# Reshaping a nanobody against an EthD family reductase

A phenylalanine on a helix is the only aromatic residue at this site on an EthD family reductase from Chloroflexota. Nearby, a strand carries both greasy and charged side chains. The binder is a 124-residue nanobody. Every structure and every shift in binding described here comes from a computer model, and none has been measured.

Target sequence, possibly one domain of the protein: MKLVALYKKPADPEAFEKRYFEGHAPLMEQVPGLQEMKITRFKRTLAGEGFYMMVEMDFGDKETFNAAMQSQEMAAAGKDVNEFAADILTLMIAK

Starting nanobody: QVQLQESGGGLVQAGGSLRLSCAASEHNEDVLAYGWFRQAPGKEREFVAAINEYTDATYYADSVKGRFTISRDNAKRTQYLQMSSLKPEDTAVYYCAARETLGPRFTEETFAYWGQGTQVTVSS

Predicted complex (target, then binder):
Amino acid sequence: MKLVALYKKPADPEAFEKRYFEGHAPLMEQVPGLQEMKITRFKRTLAGEGFYMMVEMDFGDKETFNAAMQSQEMAAAGKDVNEFAADILTLMIAK
Amino acid sequence: QVQLQESGGGLVQAGGSLRLSCAASEHNEDVLAYGWFRQAPGKEREFVAAINEYTDATYYADSVKGRFTISRDNAKRTQYLQMSSLKPEDTAVYYCAARETLGPRFTEETFAYWGQGTQVTVSS
């Protein structure tokens, strides 16, 4: 199971990426059961709503995912992302 | 696509030191970490060290902690593995690698780009 974050274009992309990779990503790496974070930056929109960046966070099986979602480390990461990206973030669960 | 080129391998006596270099052909914004793996004859390729591109946070295999140091120089697009207190067990082909992902697993499968390898031989 994966946690998927989809970000619209931030007002200041350079500041957003600095905060994300230097501050937020290290907090996510502390979440128990996290196996991998895949980052996709989008070049251009061909149709529909445009997005800036997608992050896929892989936790493996459902039990590991559920434990991660209840962890103090996930709560800390969630608090951090809301400080700088709450208005541009869509958060989804994927199989 | 980034191309990686190792240099600095060679023959060294046990207890000695050696510095490996890895040059990247270009800056690649999708690369999030660089690292080193090694492969001894007849063994699987194993993780040695990694450095985060954004934070400079470093990670080491237990077998090399305290003896090896990974670092980098952004202006030269080059990363380094400083090896000290070398042992015969450190004899291997050393591979520079890069990945486009983050996470706690440093395995061959989590790295996307690889150099050709450089031989390090530690004599007793």

Residues are numbered sequentially along each chain, rather than by an antibody scheme.

At the start, the binder's Leu32 in CDR1 and Tyr54 in CDR2 both lean on that phenylalanine, the target's Phe21. The binder's Asp30 forms a salt bridge with target Arg41, while CDR3 runs along the target from Leu34 to Ile39. Each round alters the parent sequence, meaning the best design so far, and is compared with it.

## Round 1: T110R

T110R ranks higher and becomes the parent sequence. In CDR3, Thr110 only grazes the target's Glu36, whereas the longer, positively charged arginine lies against it and forms a salt bridge. The binder's Arg99 now pairs with Glu36 too, although its Arg105 slips away from target Gln35. Surrounding the carboxylate with positive charge probably accounts for the gain.

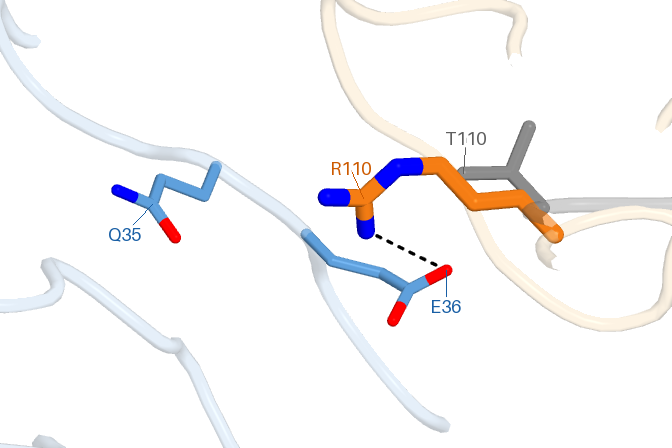
T110R near target Gln35 and Glu36, with the old side chain in gray, the new one in orange and the target's residues in blue. Throughout, dashed lines are the polar contacts of just the one model drawn; the text goes by what most predictions agree on, which may be fewer bonds.

## Round 2: L102M + P104L

With L102M + P104L, the nanobody is expected to be a far weaker binder. In the parent's CDR3, Leu102 rests on target Met37 and shares a backbone hydrogen bond with it, while Pro104 touches target Leu34. The variant cannot be placed reliably on the target. Both replacements are hydrophobic but more flexible, so either might unsettle the loop.

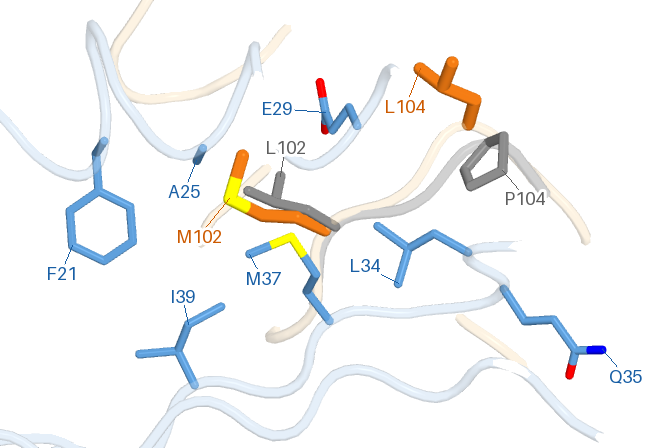
L102M + P104L among target Phe21, Ala25, Glu29, Leu34, Gln35, Met37 and Ile39.

## Round 3: R105Q

R105Q leaves the ranking essentially unchanged, and the parent sequence stays. This CDR3 arginine only brushes the target's Gln35, and glutamine finds no lasting partner. A charge at the edge of the interface seems to contribute little.

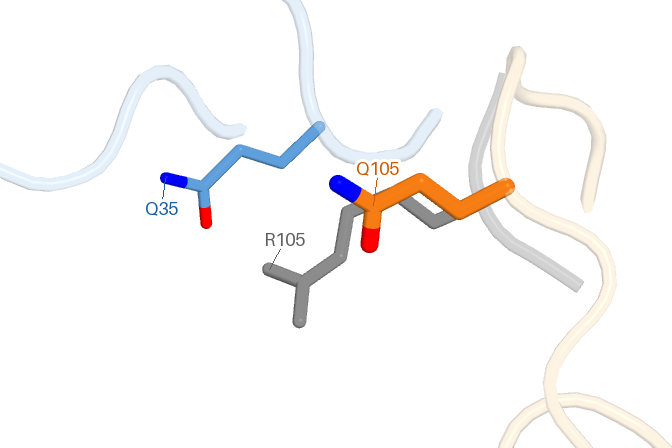
R105Q beside target Gln35.

## Round 4: R99Y

R99Y ranks far lower. It replaces a CDR3 arginine that is salt-bridged to target Glu36 with a neutral aromatic ring, and no dependable arrangement of the complex emerges. Unlike the charge at binder position 105, this one has a defined partner, which may explain the cost of removing it.

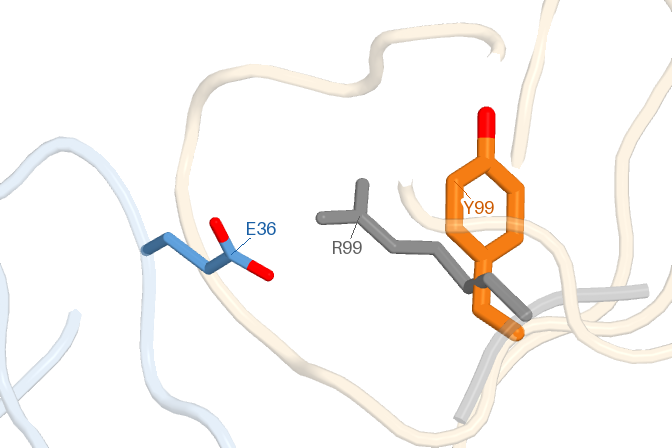
R99Y beside target Glu36.

## Round 5: Y54F + L102F

Y54F + L102F is predicted to be a much weaker binder. In the parent, Tyr54 of CDR2 lies against target Phe21 and Glu22, and Leu102 of CDR3 holds target Met37. One change removes a hydroxyl and the other adds a bulky ring beside the strand. The binder's placement becomes uncertain, and the blame cannot be divided between them.

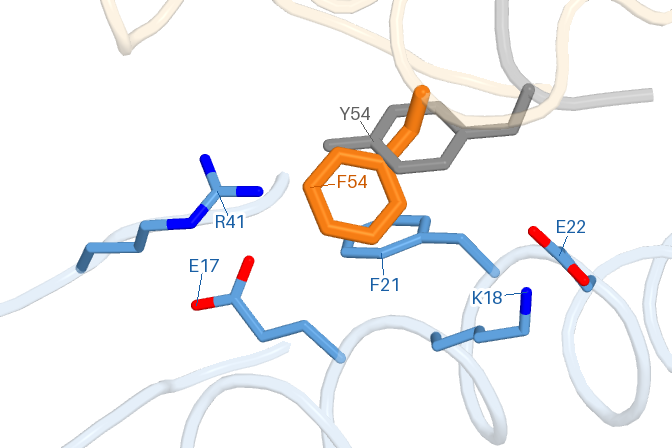
Y54F, one of this round's changes, near target Glu17, Lys18, Phe21, Glu22 and Arg41.

## Round 6: E29P

E29P ranks higher and is carried forward. The binder's Glu29, in CDR1, hydrogen-bonds to target Arg41 through its backbone, and proline keeps that bond, so the acidic side chain is not needed for it. The contacts do not explain the gain. One possibility is that proline stiffens the loop in a shape that suits the target.

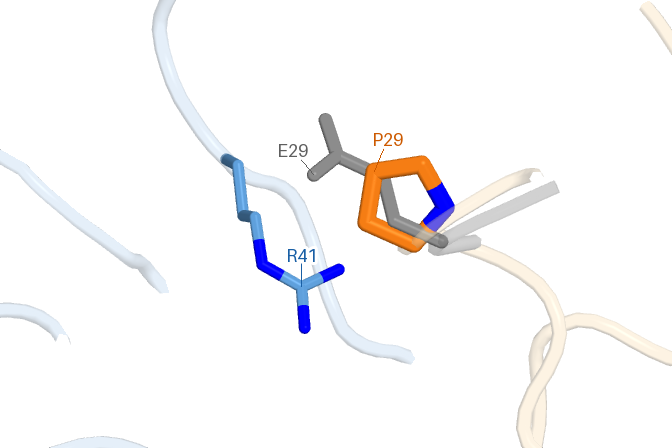
E29P beside target Arg41.

## Round 7: Y54V

Y54V falls far lower in the ranking. In the current parent, Tyr54 touches target Phe21 and Glu22 and hydrogen-bonds to Arg41. Valine still meets the first two but cannot make the bond. The binder's Pro29 also loses its bond to Arg41 and its Thr55 leaves Glu22, losses that a renewed contact between binder Arg105 and target Gln35 evidently does not offset.

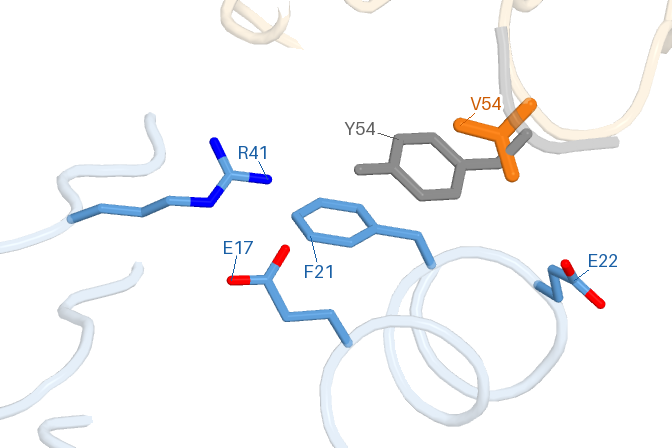
Y54V near target Glu17, Phe21, Glu22 and Arg41.

## Round 8: Y54I

For Y54I, the prediction is a far weaker binder. Isoleucine is slightly larger than valine, but it too lacks tyrosine's flat ring and hydroxyl, and the model finds no convincing fit. Hydrophobic bulk alone appears insufficient between the target's Phe21 and Arg41.

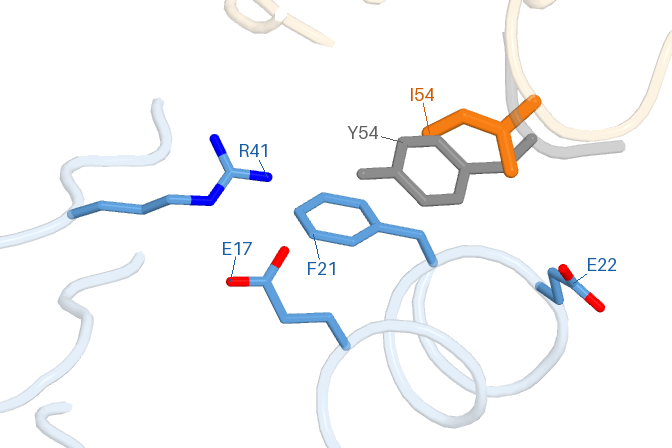
Y54I near target Glu17, Phe21, Glu22 and Arg41.

## Round 9: Y54F + R99H

The pair Y54F + R99H ranks much lower. Phenylalanine cannot supply Tyr54's hydrogen bond to target Arg41, and histidine, shorter and mostly uncharged, is a poor substitute in Arg99's salt bridge to target Glu36. The binder has no trustworthy placement, and either change could be responsible.

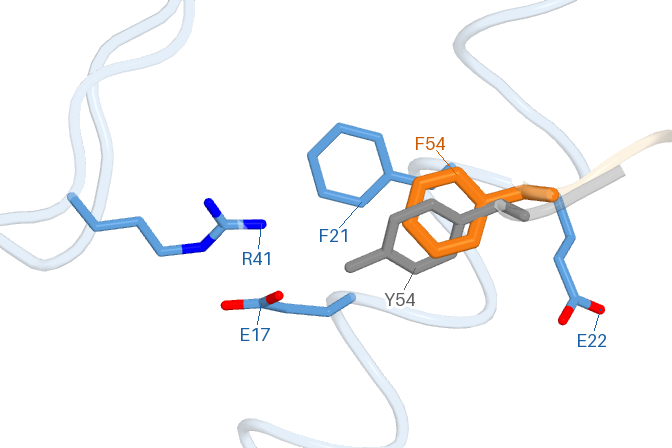
The Y54F change of this pair, near target Glu17, Phe21, Glu22 and Arg41.

## Round 10: Y54F

Y54F alone is expected to be a weaker binder, though the drop is smaller than with valine or isoleucine. The ring still meets target Phe21, but the hydrogen bond to Arg41 and the contact with Glu22 disappear. Together, these variants suggest that both ring and hydroxyl matter. The milder result also implies that R99H added to the loss in round 9.

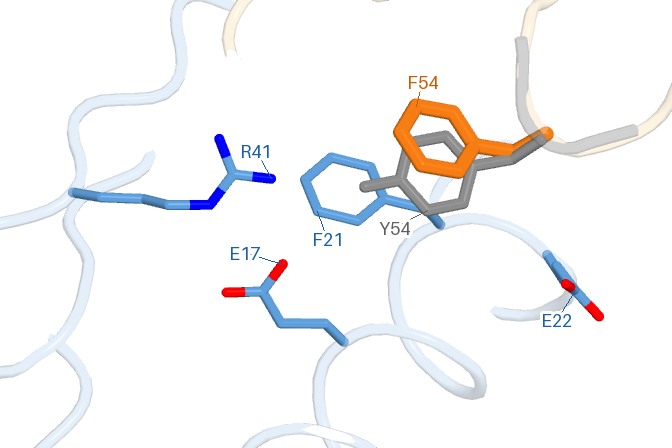
Y54F near target Glu17, Phe21, Glu22 and Arg41.

## Round 11: R110Y

R110Y ranks lower than the parent sequence. Tyrosine sits against target Glu36 but cannot reproduce arginine's salt bridge. The binder's Arg99 loses its own bridge to Glu36, and its Thr55 parts from target Glu22. As in round 1, the two arginines engage or let go together, hinting that Arg110 helps position Arg99.

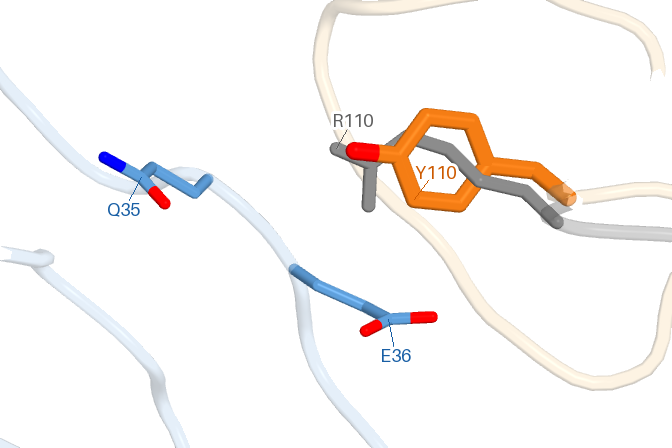
R110Y near target Gln35 and Glu36.

## Round 12: Y54F + R110F

Combining Y54F + R110F gives a design that ranks far lower. The phenylalanines remove the groups that bond to target Arg41 and Glu36, and the geometry of the complex is left in doubt. The drop exceeds that of Y54F alone, consistent with the charge at binder position 110 mattering too.

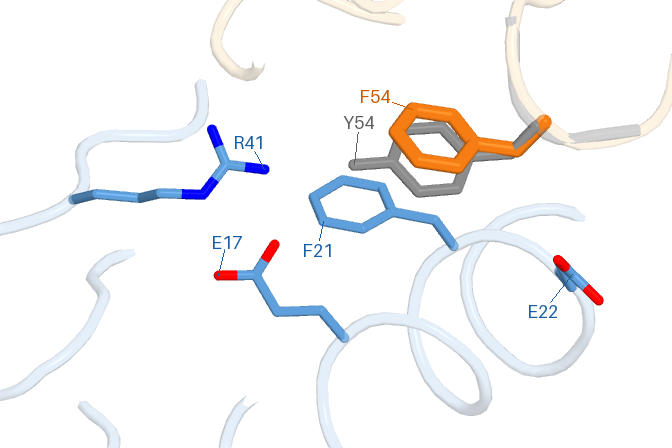
Y54F, one half of this pair, near target Glu17, Phe21, Glu22 and Arg41.

## Round 13: L32F

L32F is expected to be a stronger binder and becomes the parent sequence. Like leucine, the new CDR1 phenylalanine contacts target Phe21 and Ile39. The binder's Leu102 now nestles against Phe21, Met37 and Ile39, while its Tyr54 loses touch with Glu22 and its Pro104 with Gln35. The larger ring plausibly tightens the hydrophobic cluster enough to outweigh those losses.

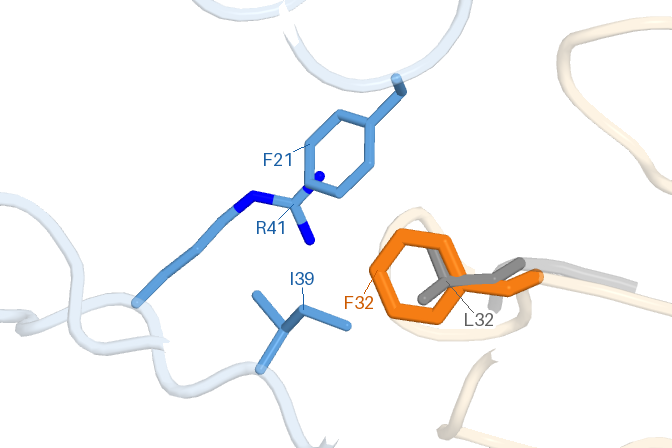
L32F near target Phe21, Ile39 and Arg41.

## Round 14: T55G + L102I

A far lower ranking follows T55G + L102I. Glycine removes the CDR2 side chain that touches target Glu22. Isoleucine branches closer to the backbone than Leu102, which could disturb the fit against target Phe21, Met37 and Ile39 or the backbone bond to Met37. No reliable complex emerges, and the two effects cannot be separated.

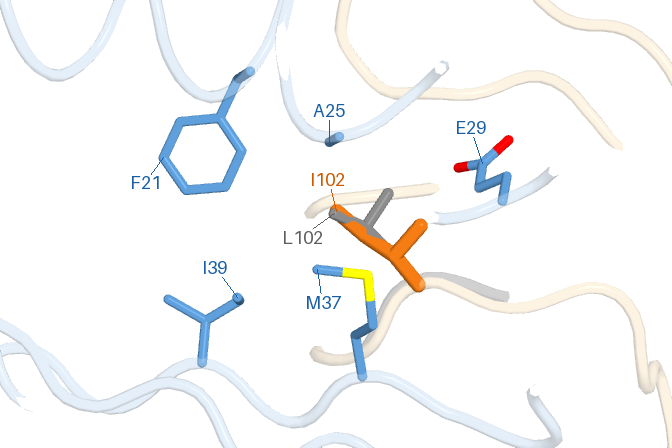
L102I, one of this round's changes, among target Phe21, Ala25, Glu29, Met37 and Ile39.

## Round 15: F111Y

F111Y ranks about level with the parent sequence and is not adopted. Neither phenylalanine nor tyrosine at this CDR3 position makes a persistent contact with the target, so the added hydroxyl apparently has little to act on.

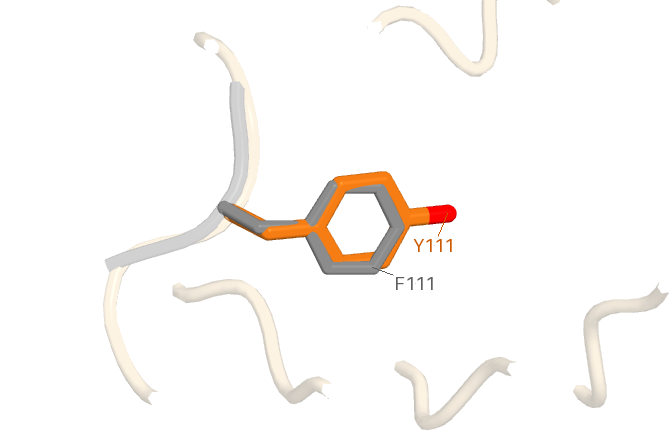
F111Y, with no target residue close enough to be drawn.

## Round 16: A33G + F111Y

A33G + F111Y ranks higher, and both changes enter the parent sequence. Neither position consistently touches the target, before or after, so contacts offer no explanation. Since F111Y alone made no clear difference, the gain likely comes from A33G or from the combination. Glycine might let CDR1 adjust around the neighboring Phe32.

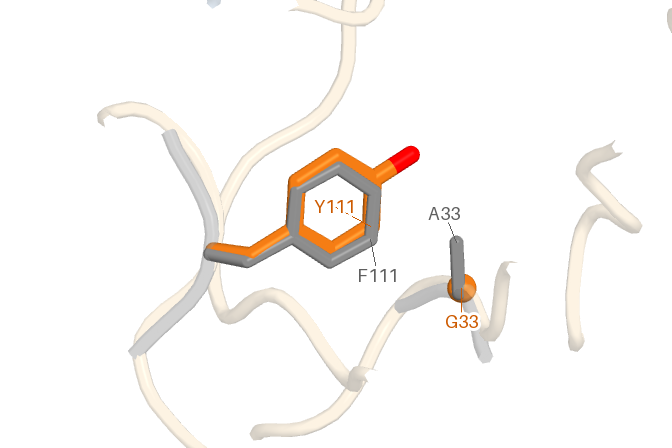
A33G + F111Y, with no target residue near enough to show.

## Round 17: P104A

P104A makes for a much weaker binder in the prediction. Pro104 in CDR3 rests against target Leu34, whereas alanine keeps no regular contact. Proline probably provides both a small hydrophobic surface and a backbone restraint that shapes the loop.

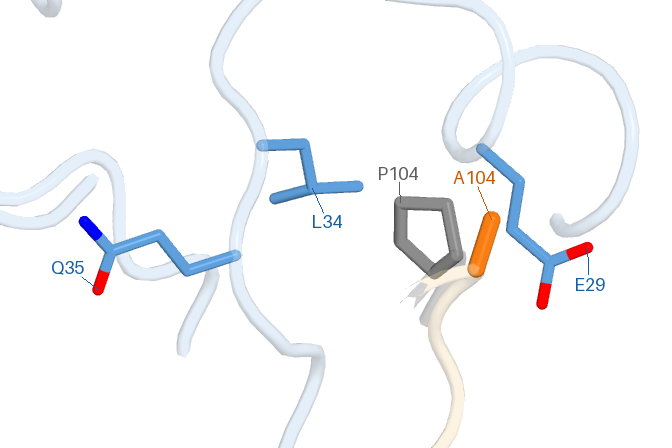
P104A near target Glu29, Leu34 and Gln35.

## Round 18: Y54I

Tried on the updated parent, Y54I again ranks far lower. Isoleucine reaches target Phe21, but the hydrogen bond to Arg41 is gone, and the binder's Thr55 comes away from target Glu22. The intervening changes do not appear to have made tyrosine dispensable.

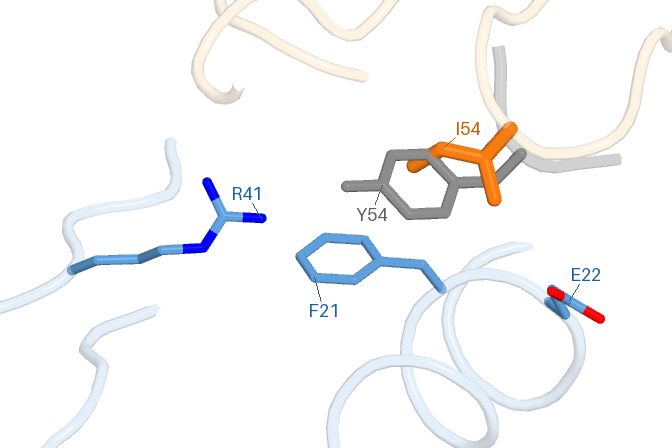
Y54I near target Phe21, Glu22 and Arg41.

## The final design and what the target wants

The best design comes from round 16 and carries E29P + L32F + A33G + F111Y + T110R. It ranks far higher than the starting nanobody, and its interface is predicted with confidence.

Final sequence: QVQLQESGGGLVQAGGSLRLSCAASEHNPDVFGYGWFRQAPGKEREFVAAINEYTDATYYADSVKGRFTISRDNAKRTQYLQMSSLKPEDTAVYYCAARETLGPRFTEERYAYWGQGTQVTVSS

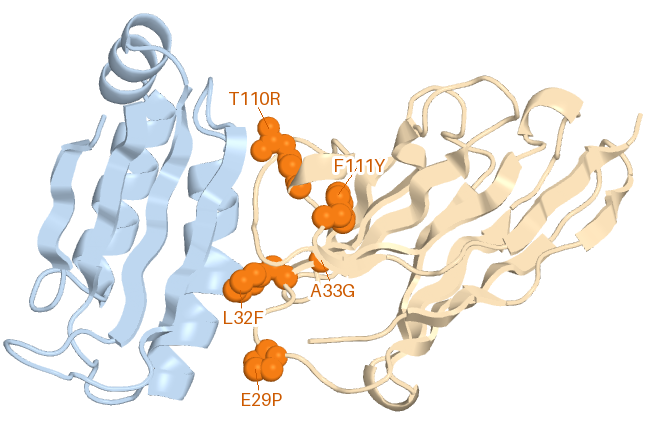
The whole final complex, with the target in pale blue, the binder in pale orange and the side chains that differ from the start as orange spheres.

The predictions favor a snug hydrophobic center, with binder Phe32 and Leu102 covering target Phe21 and Ile39, and Leu102 also pairing its backbone with target Met37. Alongside, binder Gly103 hydrogen-bonds to target Glu29, and proline at binder position 104 suits target Leu34.

Around this center, they favor matched polar partners. Target Glu36 takes arginines at binder positions 99 and 110, plus a hydrogen bond from Thr101. Target Arg41 takes the binder's Asp30, the backbone of Pro29 and the hydroxyl of Tyr54, whose ring also meets Phe21. Binder positions 105 and 111 tolerate the substitutions tried, and glycine at 33 appears to help indirectly.

The predictions argue against trading either arginine at target Glu36 for a neutral ring, stripping binder Tyr54 of its hydroxyl or ring, or shrinking Pro104 to alanine. Replacing binder Leu102 also calls for caution: every such variant ranks far lower, although each carries a second change.